# Minibinder variants against a YCII-related domain-containing protein

The target was a YCII-related domain-containing protein from Actinomycetes.

Target sequence: MPQNEMKAKPDERHSGAQKVVFLCFTEPISLSPEEMRPHLDAHKAWLAEMERSSVLFLAGPMLDENYRFSGSGLFVLRADSMSEAASIADADPFHANGIRKYKLVPWQINEGSMEIKASLSDGKFRLV

Starting binder sequence: SDDEEDEELKKEIDEALKELESKVKKNPKPPKKIKDLVKKVKNGEPVDPDDPFELEMLLIAAETKEEQEMVQAANRLYQLAMLYERRRR

The predicted pose of the binder on its target:
């Protein structure tokens, strides 16, 4: 028997039952400032491009229980496959240059809520 | 109780502030963002929601262990102050 050929309904999230994103847990191989510093500007440029292109959904550093940076971090990546997510993560200059390493985990978003407040008069938001 | 948690949080903020102030005094050129954070917390003013990104970048850019420890103390103070502000809303 062929695998049942269920035609995926167009845009059926549950609406929106998708959404698989990829958790990229990143951690230092070295914490030496001298080794990191040459790549910092390129890393910041990579982050900005990933956020501009909407590939980067969320990102931030991990903290310990005293609210100090632990050295680890998380990038949440939009990608169409594990291999695409890995290509994206490989392109981070810190990963590409052996400053940090990462582990990817696909993560299915089933629950949550979001509220957005946008204020035009403070100059941080424009109608386009 | 909520009152006891608020008082414990205020105590932690006072301790974190003293630690950060000590490290800032020892630094010949402390970052403006860290000095501004100290001032806001001392004055009871809301902390800047953009500080966490800047503090992370300052940690990566830090050249000495003492600078790293100052940035770490700043992030701790920021997060404690932010938790307190959220409980008071």
């Amino acid at each position: 028997m062929p695998q049942n050929e269920m035609k995926a309904k167009p845009d059926e999230r549950h609406s929106g039952a998708q959404k698989v994103v990829f958790l990229c847990f990143t951690e230092p191989i070295s914490l030496s400032p001298e080794e990191m510093r040459p790549h910092l500007d390129a890393h910041k440029a990579w982050l900005a491009e990933m956020e501009r292109s909407s590939v980067l959904f969320l990102a931030g550093p991990m903290l310990d229980e005293n609210y100090r940076f632990s050295g680890s971090g998380l990038f949440v990546l939009r990608a169409d496959s594990m291999s695409e997510a890995a290509s994206i993560a490989d392109a981070d200059p810190f990963h590409a240059n052996g400053i940090r390493k990462y582990k990817l985990v696909p993560w299915q978003i089933n629950e949550g809520s979001m509220e957005i407040k946008a204020s035009l008069s403070d100059g941080k938001f424009r109608l386009v | 109780s909520d009152d006891e948690e608020d008082e414990e949080l205020k105590k932690e903020i006072d301790e974190a502030l003293k630690e950060l102030e000590s490290k800032v005094k020892k630094n010949p050129k402390p970052p403006k963002k860290i000095k501004d954070l100290v001032k806001k917390v001392k004055n009871g003013e809301p902390v800047d929601p953009d500080d966490p990104f800047e503090l992370e970048m300052l940690l990566i850019a830090a050249e000495t262990k003492e600078e790293q420890e100052m940035v770490q103390a700043a992030n701790r103070l920021y997060q404690l102050a932010m938790l307190y502000e959220r409980r008071r809303r």

All structures and outcomes here were computed, and none was confirmed by experiment.

## 1. p.Leu59Tyr

The binder mutation p.Leu59Tyr was predicted to be favorable for binding, and this variant became the incumbent, the best design so far. On binder helix 3, both leucine and tyrosine rested against target Phe69. The aromatic ring may have offered that phenylalanine a broader packing surface.

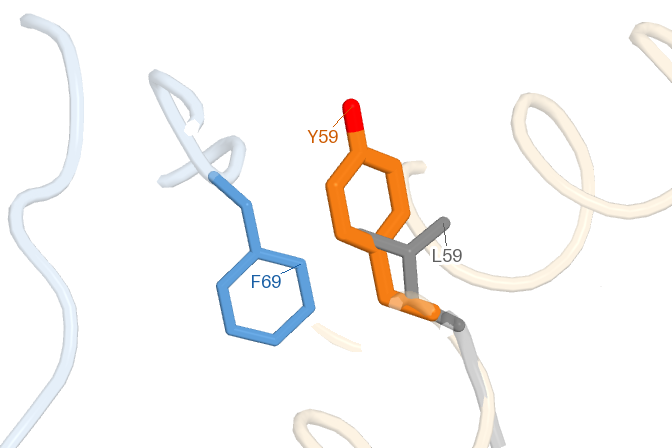
Close-up of p.Leu59Tyr with target Phe69, showing the old side chain in gray, the new one in orange and the target in blue. The close-ups each come from a single predicted structure, whose polar contacts are dashed; the discussion ignores those that don't recur across predictions.

## 2. p.Tyr59Ala

With p.Tyr59Ala, predicted affinity worsened, so Tyr59 stayed. Alanine still reached target Phe69, but a single methyl group probably covered much less of the ring than tyrosine had.

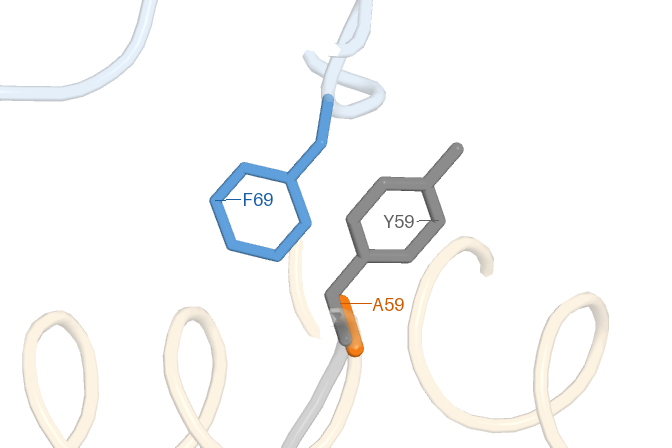
Mutation p.Tyr59Ala beside target Phe69.

## 3. p.Asn75Phe

As far as predicted binding went, p.Asn75Phe was severely detrimental and was dropped. Asn75, on binder helix 4, had hydrogen-bonded to the backbone of target Tyr67 and packed against target Phe69. The variant could not be placed reliably on the target, leaving its contacts unknown. A phenylalanine side chain cannot form that bond and may also have been too bulky.

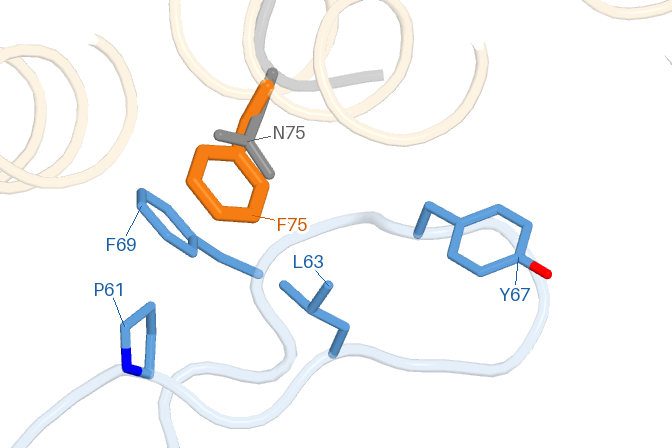
Mutation p.Asn75Phe with target Pro61, Leu63, Tyr67 and Phe69.

## 4. p.Glu56Met and p.Arg76Gly

Benchmarked against the incumbent, the variant with p.Glu56Met and p.Arg76Gly ranked lower for predicted binding and was discarded. On binder helix 3, Met56 kept glutamate's packing against target Pro61 and Phe69. On helix 4, Arg76 had hydrogen-bonded to the backbone of target Asn66, whereas Gly76 bonded backbone to backbone with target Tyr67. Binder Gln68 gained contacts with target Leu31 and Pro33, while binder Ile60 lost target Phe94.

Glycine removed a like charge near target Arg68 but may have loosened the helix. Neither mutation's effect was isolated.

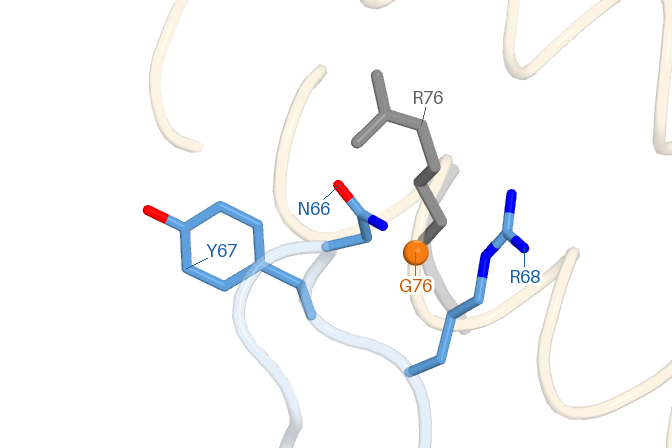
Mutation p.Arg76Gly with target Asn66, Tyr67 and Arg68.

## 5. p.Glu63Tyr

Placing p.Glu63Tyr in the binder weakened modelled binding, and Glu63 was retained. Both side chains at this loop position lay against target Arg37, and binder Phe53 gained a contact with target Leu47. The contacts did not explain the decline, although losing a negative charge near an arginine may have mattered.

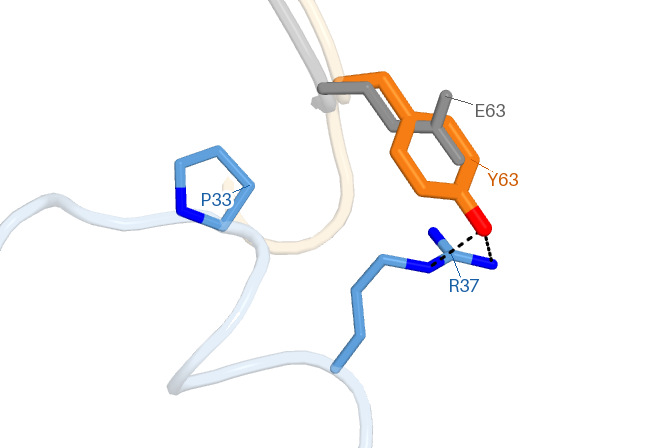
Mutation p.Glu63Tyr near target Pro33 and Arg37.

## 6. p.Glu63Val and p.Gln72Tyr

The variant carrying p.Glu63Val and p.Gln72Tyr was predicted to bind far worse and was rejected. Binder Glu63 had packed against target Arg37, but valine only grazed it and target Pro33. On binder helix 4, Tyr72 still lay against target Arg68 and Phe69 but lacked glutamine's hydrogen bond to the Phe69 backbone. Either loss could have contributed, and new packing between binder Val71 and target Phe69 did not compensate.

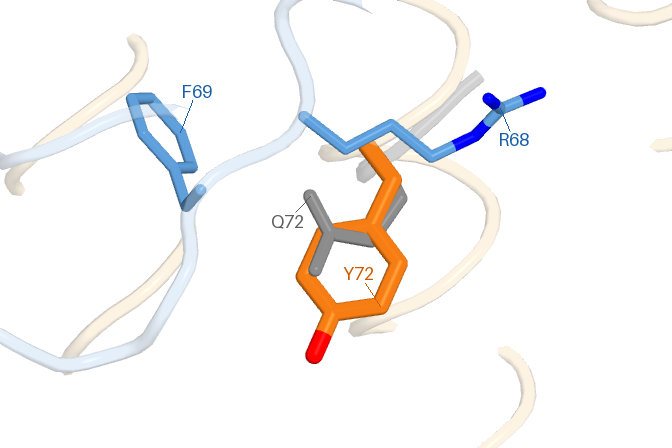
Mutation p.Gln72Tyr with target Arg68 and Phe69.

## 7. p.Ile60Met and p.Ala61Gly

Together, p.Ile60Met and p.Ala61Gly were favorable for predicted binding, and both entered the incumbent. On binder helix 3, Ile60 had packed against target Phe94, while Met60 reached target Leu40 and His43 as well. Binder position 61 made only glancing contact before and after. Binder Gln68 gained a hydrogen bond to the backbone of target Leu31 and packing against target Pro33, and binder Arg76 settled against target Arg68.

Flexible, unbranched methionine plausibly fitted this largely hydrophobic patch better, but its contribution could not be separated from glycine's.

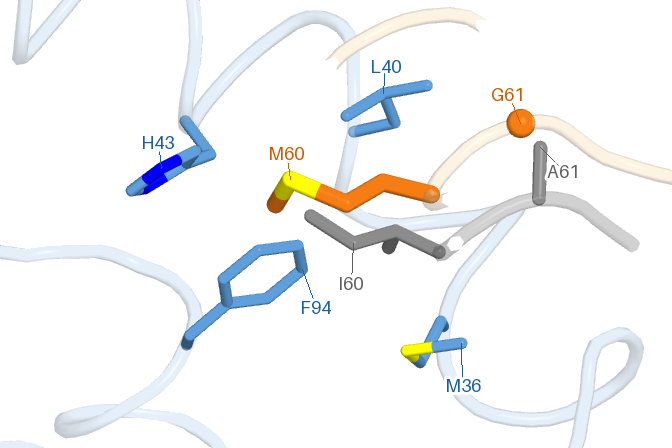
Mutations p.Ile60Met and p.Ala61Gly with target Met36, Leu40, His43 and Phe94.

## 8. p.Glu56Gln

With p.Glu56Gln, predicted affinity was roughly maintained, and the incumbent stood. Glutamine met target Pro61 and Phe69 as glutamate had, though binder Arg76 lost its packing against target Arg68. The negative charge at binder position 56 appeared dispensable.

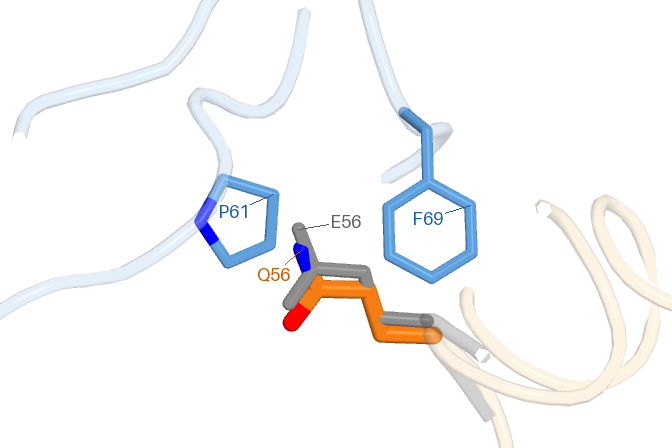
Mutation p.Glu56Gln beside target Pro61 and Phe69.

## 9. p.Leu55Asp

For modelled binding, p.Leu55Asp was highly detrimental and was not kept. Leu55, on binder helix 3, had only brushed target Phe69, yet the variant yielded no trustworthy arrangement of the complex. A carboxylate may have been costly to shield from water beside that ring, or it may have disturbed the binder's own helix.

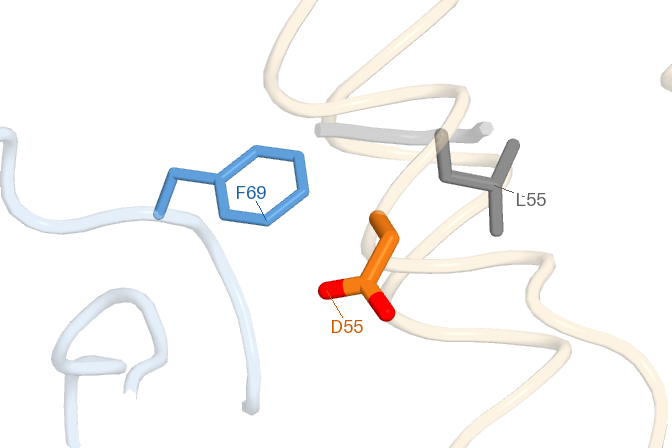
Mutation p.Leu55Asp near target Phe69, with the variant overlaid on the earlier design's pose.

## 10. p.Glu63Asp and p.Arg76Leu

Against the incumbent, the variant with p.Glu63Asp and p.Arg76Leu ranked far lower for predicted binding and was dropped. Binder Asp63 formed a salt bridge with target Arg37, to which binder Ala62 added a backbone hydrogen bond. Binder Leu76 touched only target Tyr67, giving up arginine's bond to the target Asn66 backbone and its packing against Asn66 and Arg68.

The salt bridge from binder Glu19 to target Arg68 also disappeared, as did packing of binder Met60 and Gln68 against target His43 and Pro33, respectively. These losses seemingly outweighed the gains, though neither mutation was tested alone.

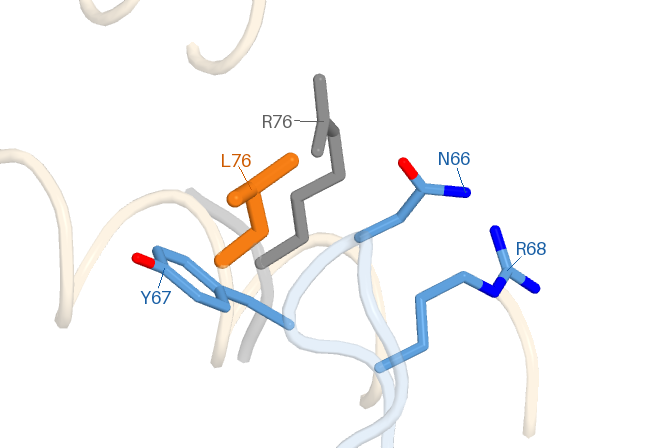
Mutation p.Arg76Leu with target Asn66, Tyr67 and Arg68.

## 11. p.Gln72Lys and p.Asn75Gln

Introducing p.Gln72Lys and p.Asn75Gln into the binder greatly weakened predicted binding, and neither was kept. The original residues had hydrogen-bonded to the target backbone at Phe69 and Tyr67, respectively, and no dependable binding mode emerged for the variant. Such bonds need precise reach and direction, so either longer side chain might have disrupted them.

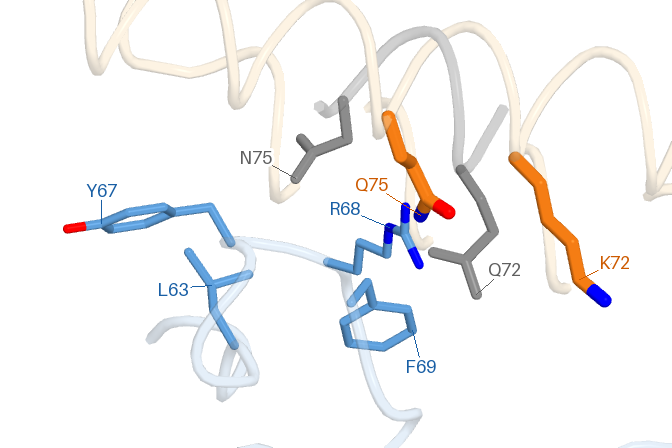
Mutations p.Gln72Lys and p.Asn75Gln with target Leu63, Tyr67, Arg68 and Phe69.

## 12. p.Asp50Glu

The p.Asp50Glu variant was expected to bind about as well as the incumbent, which stayed. Neither residue at this site on binder helix 3 contacted the target consistently, so lengthening the acid presumably changed little.

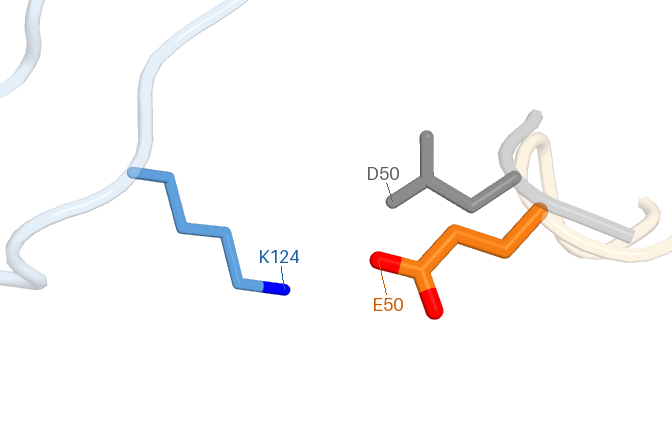
Mutation p.Asp50Glu shown with target Lys124.

## 13. p.Glu56Asp

The mutation p.Glu56Asp was about neutral for computed binding and was not adopted. The shorter acid still packed against target Pro61 and Phe69. Together with the glutamine result, this suggested that binder position 56 tolerated modest changes in length or charge.

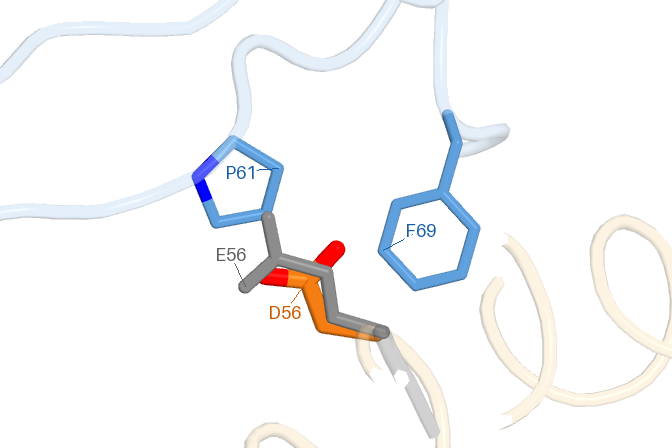
Mutation p.Glu56Asp beside target Pro61 and Phe69.

## 14. p.Ala62Leu and p.Asn75Leu

After p.Ala62Leu and p.Asn75Leu, predicted affinity worsened, and both were discarded. Binder loop residue 62 skimmed target Pro33 in either form. Binder Leu75 packed against target Arg68 and Phe69 but lacked asparagine's bond to the target Tyr67 backbone. Binder Gln68 lost target Leu31 and Pro33, and binder Met60 lost target His43. The result fitted a need for asparagine's hydrogen bond, although the paired mutation left the cause uncertain.

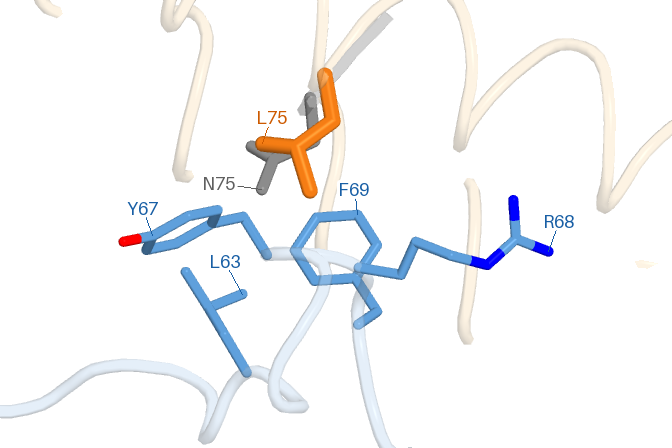
Mutation p.Asn75Leu with target Leu63, Tyr67, Arg68 and Phe69.

## 15. p.Met60Trp

As far as predicted binding went, p.Met60Trp was roughly neutral, so Met60 remained. Tryptophan kept target Leu40 but exchanged target His43 and Phe94 for Leu31, Met36 and Gly71. Binder Arg76 stopped packing against target Arg68. The patch apparently accommodated a larger hydrophobic group, with gains and losses balancing.

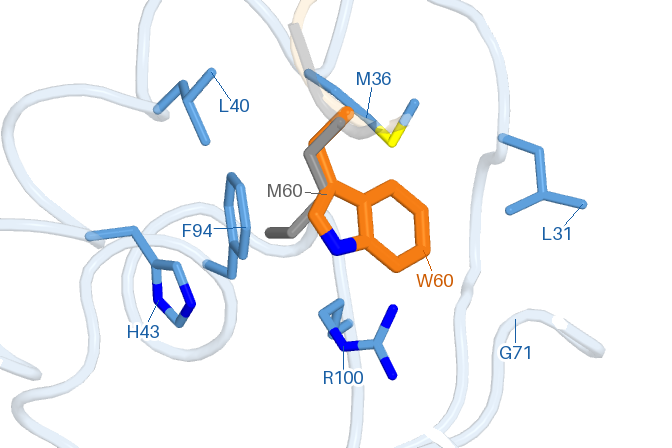
Mutation p.Met60Trp with target Leu31, Met36, Leu40, His43, Gly71, Phe94 and Arg100.

## 16. p.Gln79Val

Compared with the incumbent, the p.Gln79Val variant ranked higher for predicted binding and replaced it. On binder helix 4, glutamine had contacted target Leu63 and Tyr67, whereas valine met only Tyr67. Contacts alone did not account for the gain. A compact nonpolar group may have been easier to bury against the ring than a polar amide.

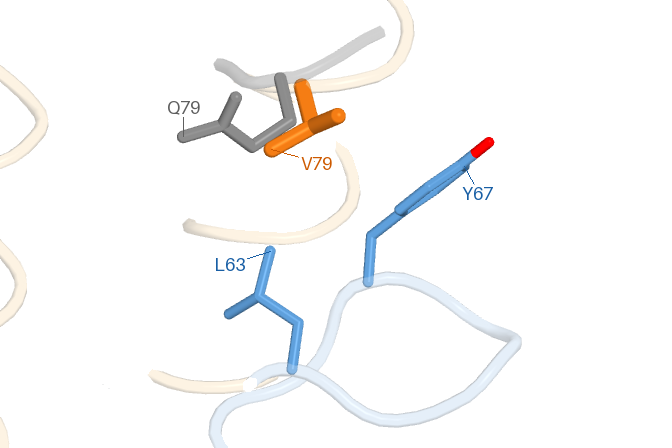
Mutation p.Gln79Val near target Leu63 and Tyr67.

## 17. p.Met57Phe

Placing p.Met57Phe in the binder left modelled binding essentially as it was, and Met57 was retained. On helix 3, phenylalanine preserved methionine's contact with target Lys44 and added target Leu47. The extra hydrophobic contact brought no evident benefit.

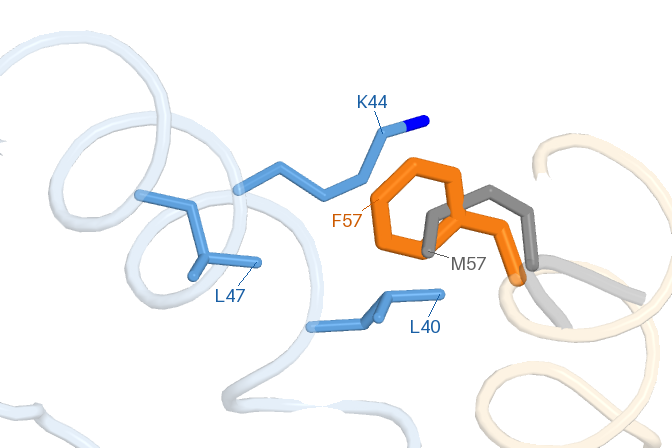
Mutation p.Met57Phe with target Leu40, Lys44 and Leu47.

## 18. p.Tyr59Gln

The p.Tyr59Gln variant was predicted to bind worse, so Tyr59 stayed. Glutamine still lay against target Phe69. Tyrosine had now outranked leucine, alanine and glutamine here, suggesting that this target ring preferred an aromatic partner.

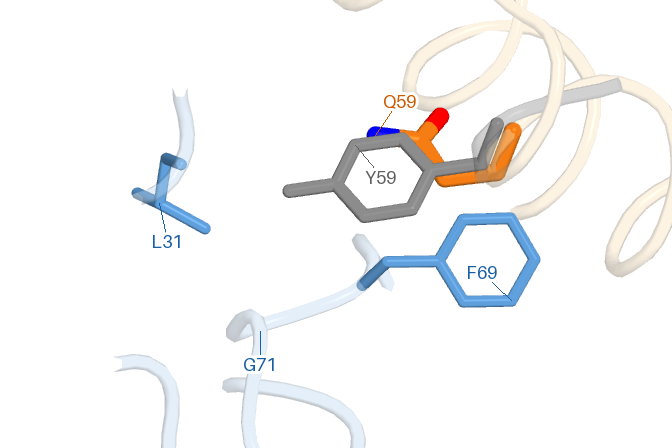
Mutation p.Tyr59Gln with target Leu31, Phe69 and Gly71.

## The resulting design

The best design carried p.Leu59Tyr, p.Ile60Met, p.Ala61Gly and p.Gln79Val. It ranked far above the start for predicted binding, with a confidently modelled interface.

Final binder sequence: SDDEEDEELKKEIDEALKELESKVKKNPKPPKKIKDLVKKVKNGEPVDPDDPFELEMLYMGAETKEEQEMVQAANRLYVLAMLYERRRR

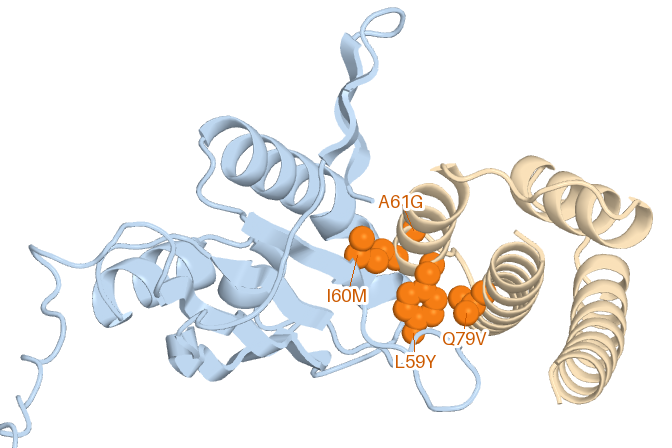
The whole final complex, with the target in pale blue, the binder in pale orange and side chains that differ from the start as orange spheres.

## What the predictions favored

The predictions favored a binder that gripped the target's Asn66 to Phe69 loop by both backbone and side chains. Binder Gln72, Asn75 and Arg76 supplied hydrogen bonds to that backbone. Every variant replacing one of them fared worse, although only Asn75 was changed alone. Binder Glu19 added a salt bridge to target Arg68.

The loop's rings were best served by an aromatic residue at binder position 59, against target Phe69, and a small nonpolar one at 79, which joined binder Leu80 and Leu83 against target Tyr67. At binder position 60, with Gly61 alongside, methionine and tryptophan suited the hydrophobic patch around target Leu40 about equally. Binder positions 50, 56 and 57 tolerated the single mutations tried.

The predictions argued against aspartate at binder position 55, alanine or glutamine at 59, tyrosine at 63, and trading hydrogen bonds to the target loop for hydrophobic bulk.